# Reading a Binding Site Through Its Side Chains

Start with a lysine near the end of the target's chain. It carries a positive charge, and the binder can answer it with a negative one. Much of the rest of the site is greasy: a run of leucines close to the chain's start, with a proline and a phenylalanine nearby. The target is a DUF1161 domain-containing protein from Pseudomonadota, and the binder is a small helical protein.

Every structure and every verdict on binding here comes from computation; none of it has been measured.

Target sequence: MRKLLLVLIPCGAAFAGSLDMSTLACKNLKINSATTLSDIQNNCVIKKQETAKGLYEVEFVNDATKKEVTCSFPSNDPKALLNSCK

Starting design: DELYDYQDIFRKLGREPLLIVANQILVAISIAEEEGDEEDVRLYRRLSARFLDRLLKKGKLSEKEAASDLMRFQLALAESDSEDEMDRFIDGL

The predicted pose of the binder on its target:
Amino acid sequence: MRKLLLVLIPCGAAFAGSLDMSTLACKNLKINSATTLSDIQNNCVIKKQETAKGLYEVEFVNDATKKEVTCSFPSNDPKALLNSCK
Amino acid sequence: DELYDYQDIFRKLGREPLLIVANQILVAISIAEEEGDEEDVRLYRRLSARFLDRLLKKGKLSEKEAASDLMRFQLALAESDSEDEMDRFIDGL
Repeated sequence: MRKLLLVLIPCGAAFAGSLDMSTLACKNLKINSATTLSDIQNNCVIKKQETAKGLYEVEFVNDATKKEVTCSFPSNDPKALLNSCK
Repeated sequence: DELYDYQDIFRKLGREPLLIVANQILVAISIAEEEGDEEDVRLYRRLSARFLDRLLKKGKLSEKEAASDLMRFQLALAESDSEDEMDRFIDGL
């Protein structure tokens, strides 16, 4: 790594919600870029949680579509904010 | 963690663009901790905390302005040869 090169970072994409978060919901919880890990853990039907490639990934049922989605967080801290979903 | 402390401050103050920027930095750190030199990760954490503090003190920033500042910070990290260069960059934001 060059002396201070750590990460390639996408330009401005985070504010667009990168994924269609308008289709994500659990009970009365609206899921967006301010959603915390604890919000997901307390409101969603969790299928799987694990650390993968430095991120904490949570698979849960999207109540809006009844399909499973996986969202990542920077850590397993309850205050960690949602990074992205796939 | 100092970066999570900044997120709490941003959340309480309603500074959502900064909250999101801080989260992107935390994501990058978590990925880098799997692959990076421990010393480089510590430096990135320190510089990122200074960057967030600088953005807090700049006053209200739009989503576009905050994203632009984050991109400039990260490009400067990729091109800088020293911590002193990054300190001067951050002070000039």

## The site and the starting design

That lysine is the target's K79, and in the starting design the binder's D8 forms a salt bridge with it. Next door, the binder's Y4 hydrogen-bonds to S75, and its L19 and N23 sit against L81. The binder's second helix runs on across P74, N83, L55 and K53. On the far side, the binder's Y44 rests on L6. This is the first parent sequence.

## The leucine loop and the lysine corner

The binding call for D40->E, S80->A and D81->E together against the target is no change, as predicted. In the parent sequence, D40 makes only slight contact with the target's K3, and S80 and D81 have no steady partner. Afterwards E40 grazes L4, while A80 and E81 graze K3. Such faint contacts probably offer little to gain or lose. The parent sequence stays.

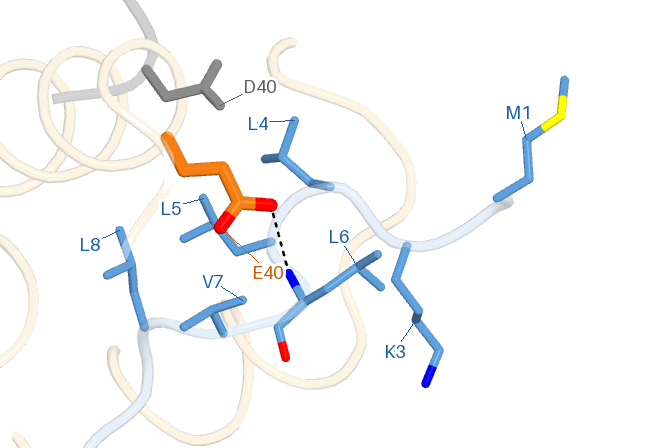
Close-up of D40->E, with the old side chain gray, the new one orange, and target residues M1, K3, L4, L5, L6, V7 and L8 blue. Only one of the repeated predictions is pictured each time, with dashes for its possible hydrogen bonds; the text counts only contacts that most of the models share.

What happens to predicted binding with Y4->N, Q7->M and R11->E is that it goes down. Y4 had its hydrogen bond to S75 and its packing on D77; Q7 and R11 lay lightly against L81, and R11 also touched K79. The model now finds no placement it can trust, so there are no new contacts to read. One plausible factor is R11->E, which reverses a charge, but the three mutations are not separated. The parent sequence stays.

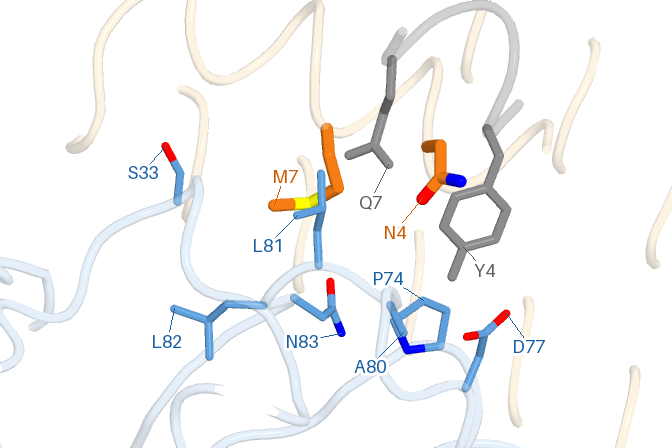
Close-up of Y4->N and Q7->M, with target residues S33, P74, D77, A80, L81, L82 and N83.

Consider R11->Q, L19->F and L26->F, which together tend to worsen binding by a wide margin in the predictions. L19 packed on the target's L81 and L26 on its P74, with R11 at the edge near K79 and L81. Again no dependable pose emerges. The two phenylalanines may be too bulky for places that leucine fills, though the set cannot say which change matters. The parent sequence is kept.

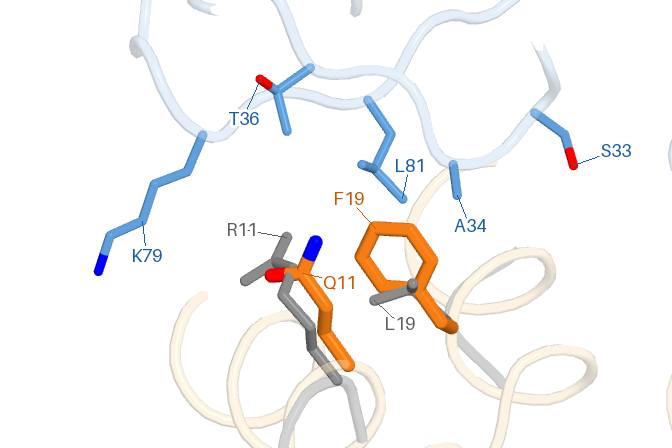
Close-up of L19->F and R11->Q, the variant laid onto the earlier design's pose, with target residues S33, A34, T36, K79 and L81.

## The third and fourth helices

Swap in L43->V, Y44->L and L77->H and the binder ends up a much weaker binder, by prediction. Y44 was the one with a firm contact, on the target's L6; L77 brushed L4, and L43 had no steady partner. The new complex has no reliable pose. L77->H puts a more polar side chain near a leucine, which may hurt, but the blame stays shared. The parent sequence stands.

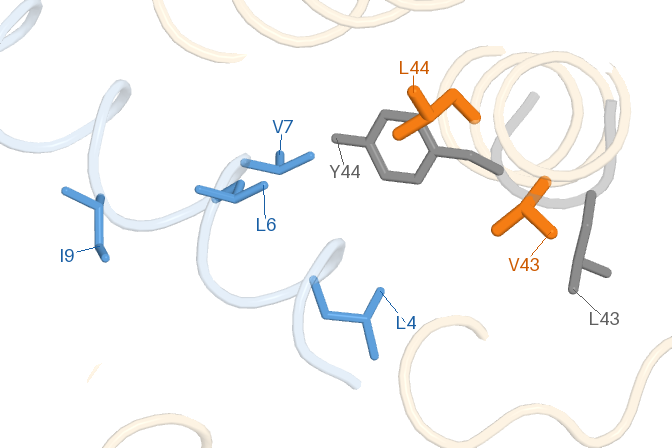
Close-up of Y44->L and L43->V, with target residues L4, L6, V7 and I9.

With E63->Y, L70->M and Q74->D, the binder is expected to bind less tightly. All three positions lie on the fourth helix, and none holds a steady contact in the parent sequence. The variant has no pose worth reading either, so the contacts leave this result unexplained. None of the three is carried forward.

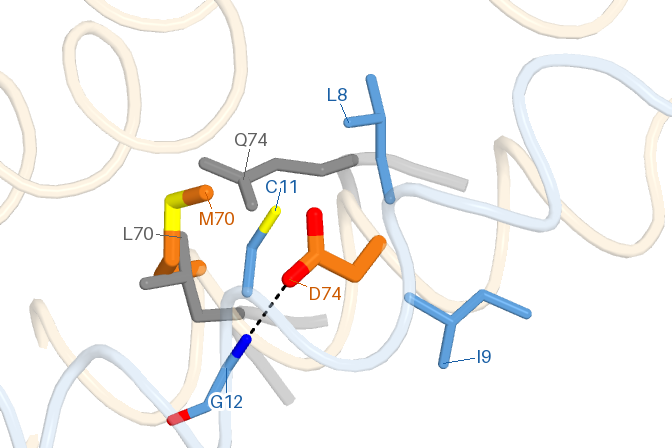
Close-up of Q74->D and L70->M, with target residues L8, I9, C11 and G12.

## From L81 to the start of the target's chain

The binding call for Q7->M, G36->A and D81->E against the target is a large gain, as predicted. Q7 only grazed the target's L81; M7 packs on it. E81 now lies lightly along M1, R2 and K3, where D81 had no steady contact. A36, like G36, touches nothing steadily. Elsewhere, Y4 adds packing on K79. A greasy methionine probably suits L81 better than a polar glutamine, though the gain belongs to the set. All three mutations enter the parent sequence.

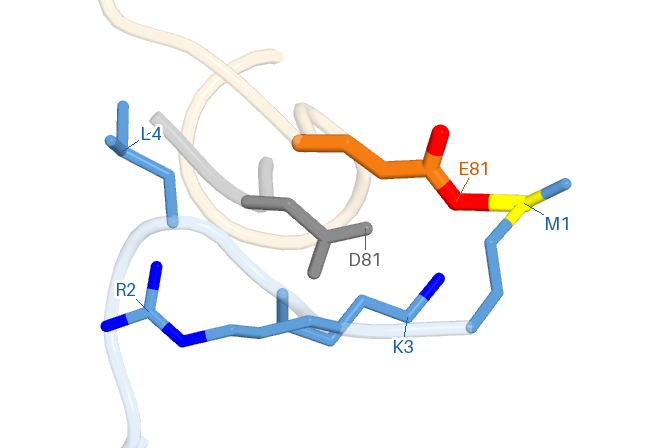
Close-up of D81->E, with target residues M1, R2, K3 and L4.

What happens to predicted binding with I31->V, A78->L and E79->K is that it stays about where it was. V31 keeps the packing on the target's L55 that I31 had. L78 packs on L5, where A78 only grazed K3 and L8. K79 of the binder gives up a faint touch on the target's K3, as might be expected of two positive charges. The parent sequence does not change.

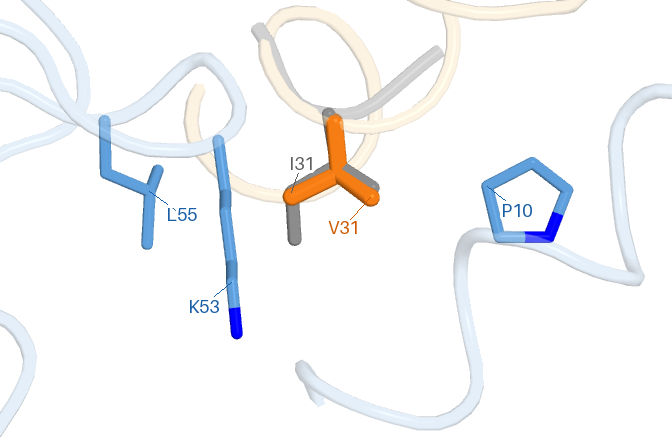
Close-up of I31->V, with target residues P10, K53 and L55.

Consider S80->A and L93->I, which together tend to improve binding in the predictions. S80 merely grazed the target's K3. A80 packs on L4, and the two backbones share a hydrogen bond. Position 93 touches nothing steadily before or after. Y44 gains packing on L5, and Q74 on I9. A small nonpolar side chain plausibly sits more easily beside a leucine than serine does. Both mutations are carried forward.

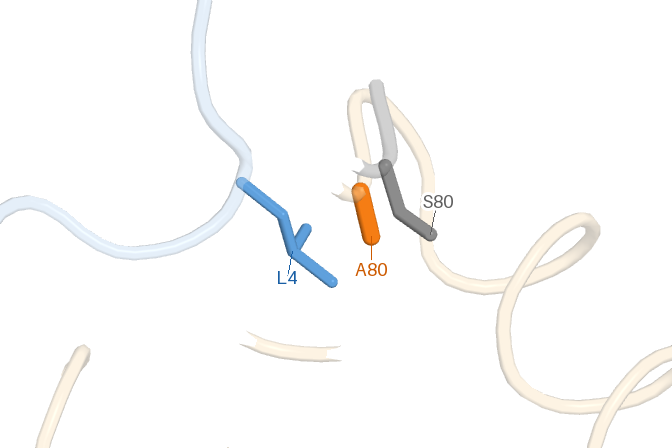
Close-up of S80->A, with target residue L4.

Swap in L26->M, A78->V and E81->L and the binder ends up a weaker binder, by prediction. M26 still packs on the target's P74. V78 leaves I9 for L5, and L81 of the binder loses the packing on M1 that E81 had. Q74 also lets go of I9, while E16 picks up A34. Losing the acid near the basic R2 and K3 may contribute. The parent sequence stays.

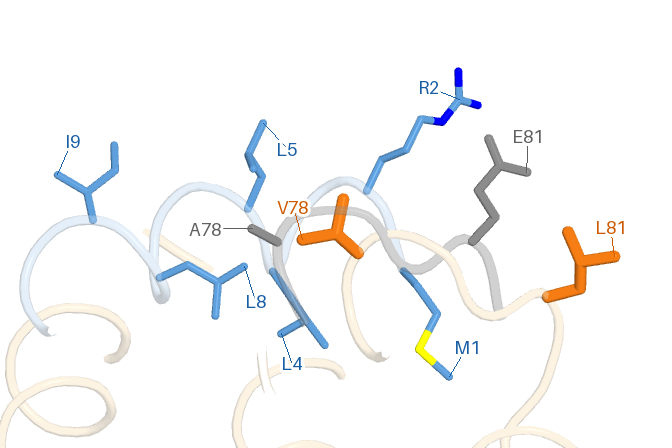
Close-up of A78->V and E81->L, with target residues M1, R2, L4, L5, L8 and I9.

## K79, P74 and the turn at I9

With D8->N, L26->E and Q74->V, the binder is expected to bind far less tightly. In the parent sequence, D8 packs on the target's K79 and forms the salt bridge, L26 packs on P74, and Q74 packs on I9. The new complex gives no trustworthy pose. Asparagine has no charge to offer K79, which is a likely part of the trouble, but three contacts were changed at once. The parent sequence is kept.

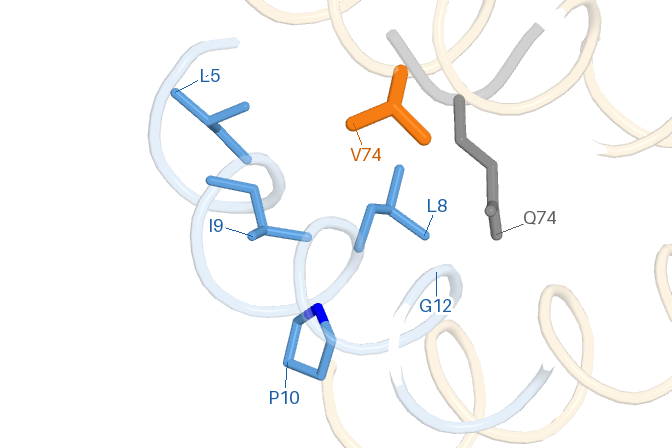
Close-up of Q74->V, with target residues L5, L8, I9, P10 and G12.

The binding call for K12->E, I25->N and D40->E against the target is a gain, as predicted. Positions 12 and 25 make no steady contact either way. D40 packed on the target's L5 and hydrogen-bonded to the backbone of L6; E40 packs on L5, L6 and V7 and hydrogen-bonds to the backbones of L6 and V7. The longer acid probably reaches more of the loop, though its two companions are not ruled out. All three mutations join the parent sequence.

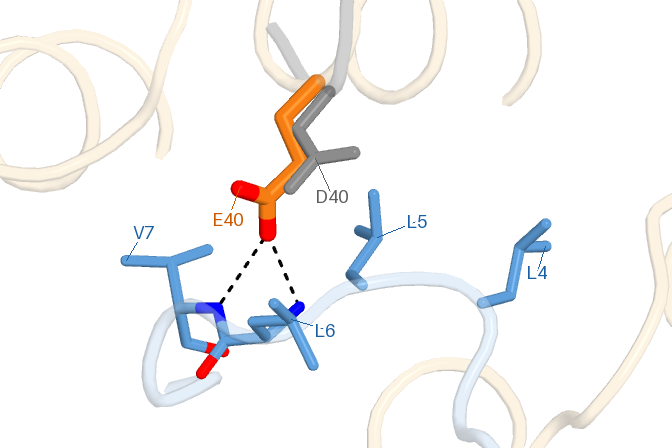
Close-up of D40->E, with target residues L4, L5, L6 and V7.

## Across the middle of the interface

What happens to predicted binding with S30->H, E63->M and Q74->Y is that it goes down. S30 hydrogen-bonded to the backbone of the target's P74 and packed on it; H30 only packs. M63 gains F15, and Y74 trades I9 and P10 for L8. The whole pose shifts: V27 reaches L55, Y44 reaches L4 and A78 reaches L5, but A28 loses P10, A32 loses V7 and E40 loses L5. The larger side chains may force that shift. The parent sequence stays.

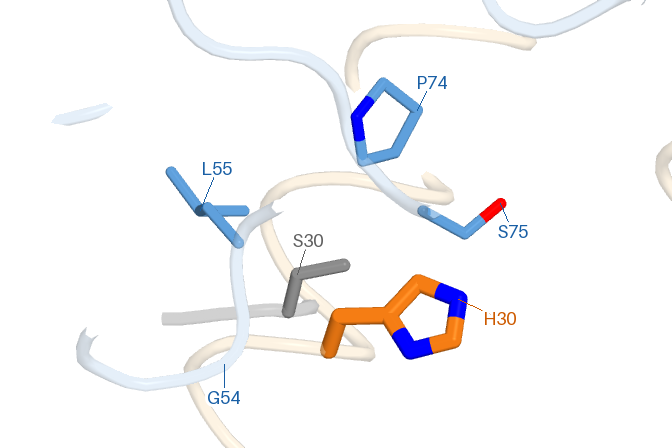
Close-up of S30->H, with target residues G54, L55, P74 and S75.

Consider E16->S, P17->I and L43->E, which together tend to worsen binding severely in the predictions. L43 packed on the target's L4 and L5; E43 packs on M1 instead. S16 drops the contact with A34, and position 17 has no steady partner in either version. The pose shifts, costing R11 its hydrogen bond to the backbone of K79, Q24 its packing on F15, and A28 its packing on P10. A charge is a poor match for two leucines, a likely factor. The parent sequence stands.

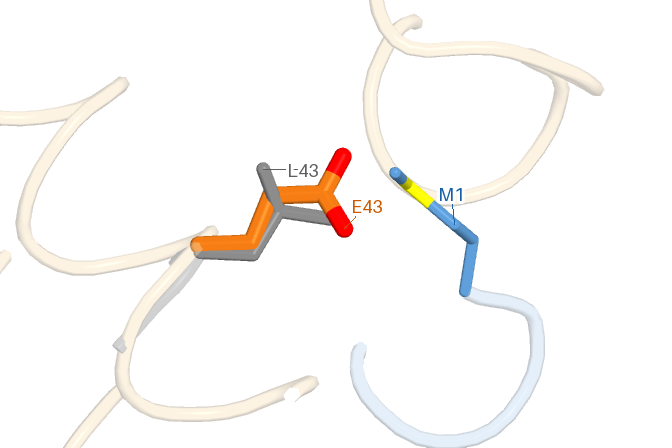
Close-up of L43->E, the old binder laid onto the new pose, with target residue M1.

Swap in V27->T and Y44->L and the binder ends up a weaker binder, by prediction. T27 keeps the target's N83 but loses P74, and L44 keeps I9 but loses L5. Q74 gains C11, while L43 loses L5, A78 loses I9 and E81 loses M1. Threonine's added polarity may suit P74 less well than valine does. Neither mutation is carried forward.

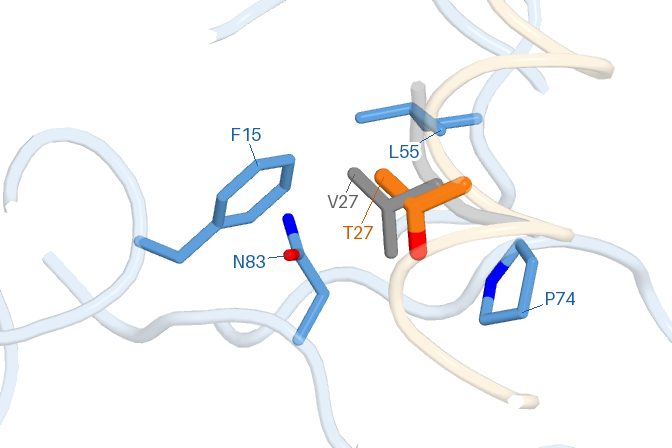
Close-up of V27->T, with target residues F15, L55, P74 and N83.

## Around F15 and the outer edges

With L61->M, L70->F and D84->E, the binder is expected to bind more tightly. L70 had no steady contact; F70 packs on the target's F15. Positions 61 and 84 touch nothing steadily before or after. V27 also gains F15, I31 gains P10, and M71 trades G12 for C11, while S30 gives up its packing on P74. Two aromatic rings make a reasonable match, though the set is not dissected. All three mutations enter the parent sequence.

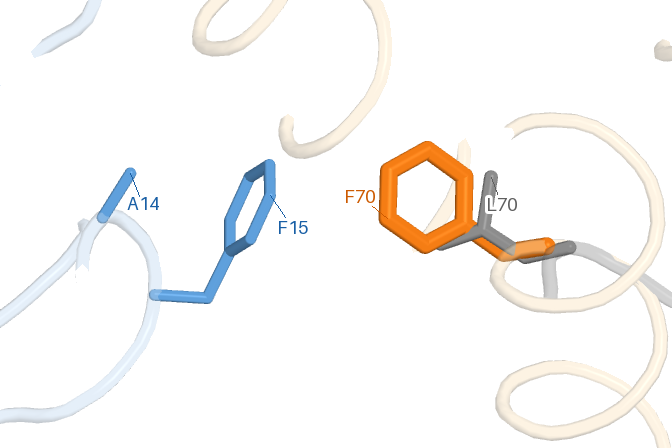
Close-up of L70->F, with target residues A14 and F15.

The binding call for E16->D and E34->R against the target is a loss, as predicted. D16 drops a faint touch on A34. R34 still packs on the target's K53 and G54, as E34 did. Q24 gains G12 and a hydrogen bond to N83, but V27 loses F15, and E40 loses both L6 and its hydrogen bond to the backbone of V7. Arginine beside K53 sets like charges together, which may be unfavorable. The parent sequence stays.

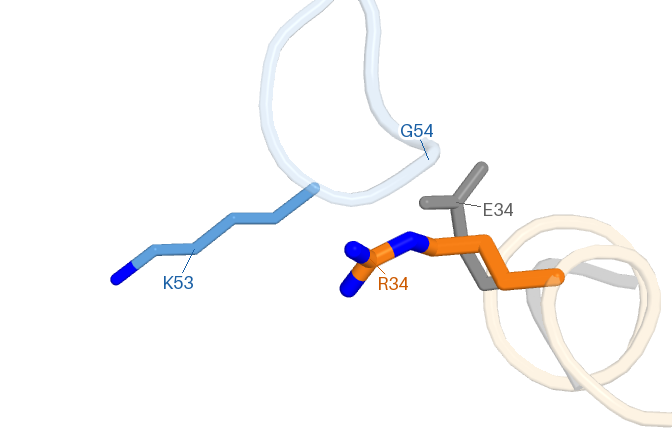
Close-up of E34->R, with target residues K53 and G54.

What happens to predicted binding with I20->V, I31->F and E81->R is that it goes down sharply. V20 keeps the target's S33, and F31 keeps P10 and L55. R81 only grazes M1, R2, K3 and L4, where E81 packed on M1 and R2. V27 loses F15, A28 loses P10, and Q74 loses its hydrogen bond to the backbone of P10. A positive charge near R2 and K3 is a plausible problem. The parent sequence stands.

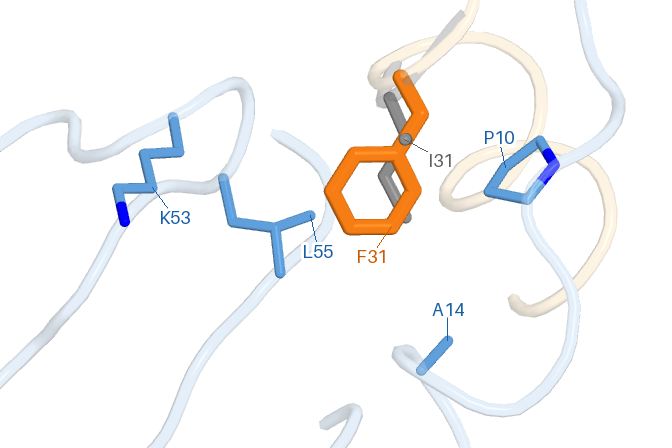
Close-up of I31->F, with target residues P10, A14, K53 and L55.

The best design overall is therefore the one that took in L61->M, L70->F and D84->E on top of the earlier gains. Its predicted binding is far better than the starting design's, and its modelled interface is confident.

Final design: DELYDYMDIFRELGREPLLIVANQNLVAISIAEEEADEEEVRLYRRLSARFLDRLLKKGKMSEKEAASDFMRFQLALAEAESEEEMDRFIDGI

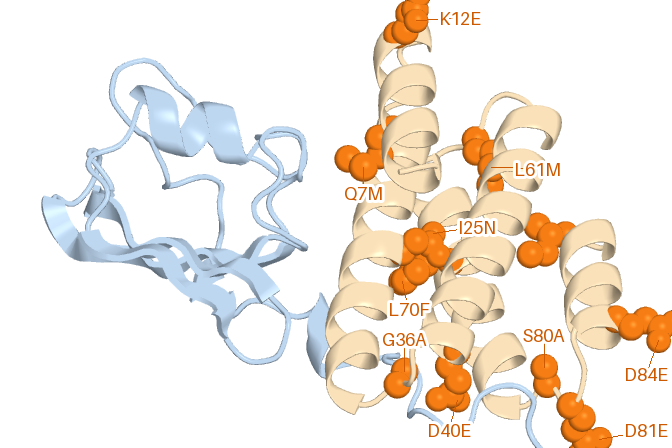
The whole final complex, target pale blue and binder pale orange, with the side chains that differ from the start as orange spheres.

## What this target wants from a binder

The predictions favor a binder that matches charge at the edges and grease in the middle. At the edges, D8 answers the target's K79, E34 lies by K53, and an acid at position 81 lies by M1 and R2. Neutral or positive replacements there all appear in losing sets, though never alone.

Along the target's leucine loop, the predictions favor L43 and Y44, a small A80 against L4, and E40, long enough to hydrogen-bond to the backbones of L6 and V7. D40->E and S80->A made no difference in the first set and came with gains later, so their value may depend on the rest of the binder. Q74 is worth keeping beside I9 and P10: aspartate, valine and tyrosine there all came with losses.

Across the second helix, L26 and V27 suit P74, and S30 hydrogen-bonds to its backbone. I31 tolerates valine, in a set that changed little, while phenylalanine came with a large loss. M7 on L81 and F70 on F15 both arrived with gains, yet M7 also sat in an early losing set, so neither is a guarantee.

What the predictions advise against is a charge among the leucines, a positive side chain beside K53 or R2, and extra bulk where a snug side chain already fits. Most of these lessons come from mutations made together, so the next useful step is to test them one at a time.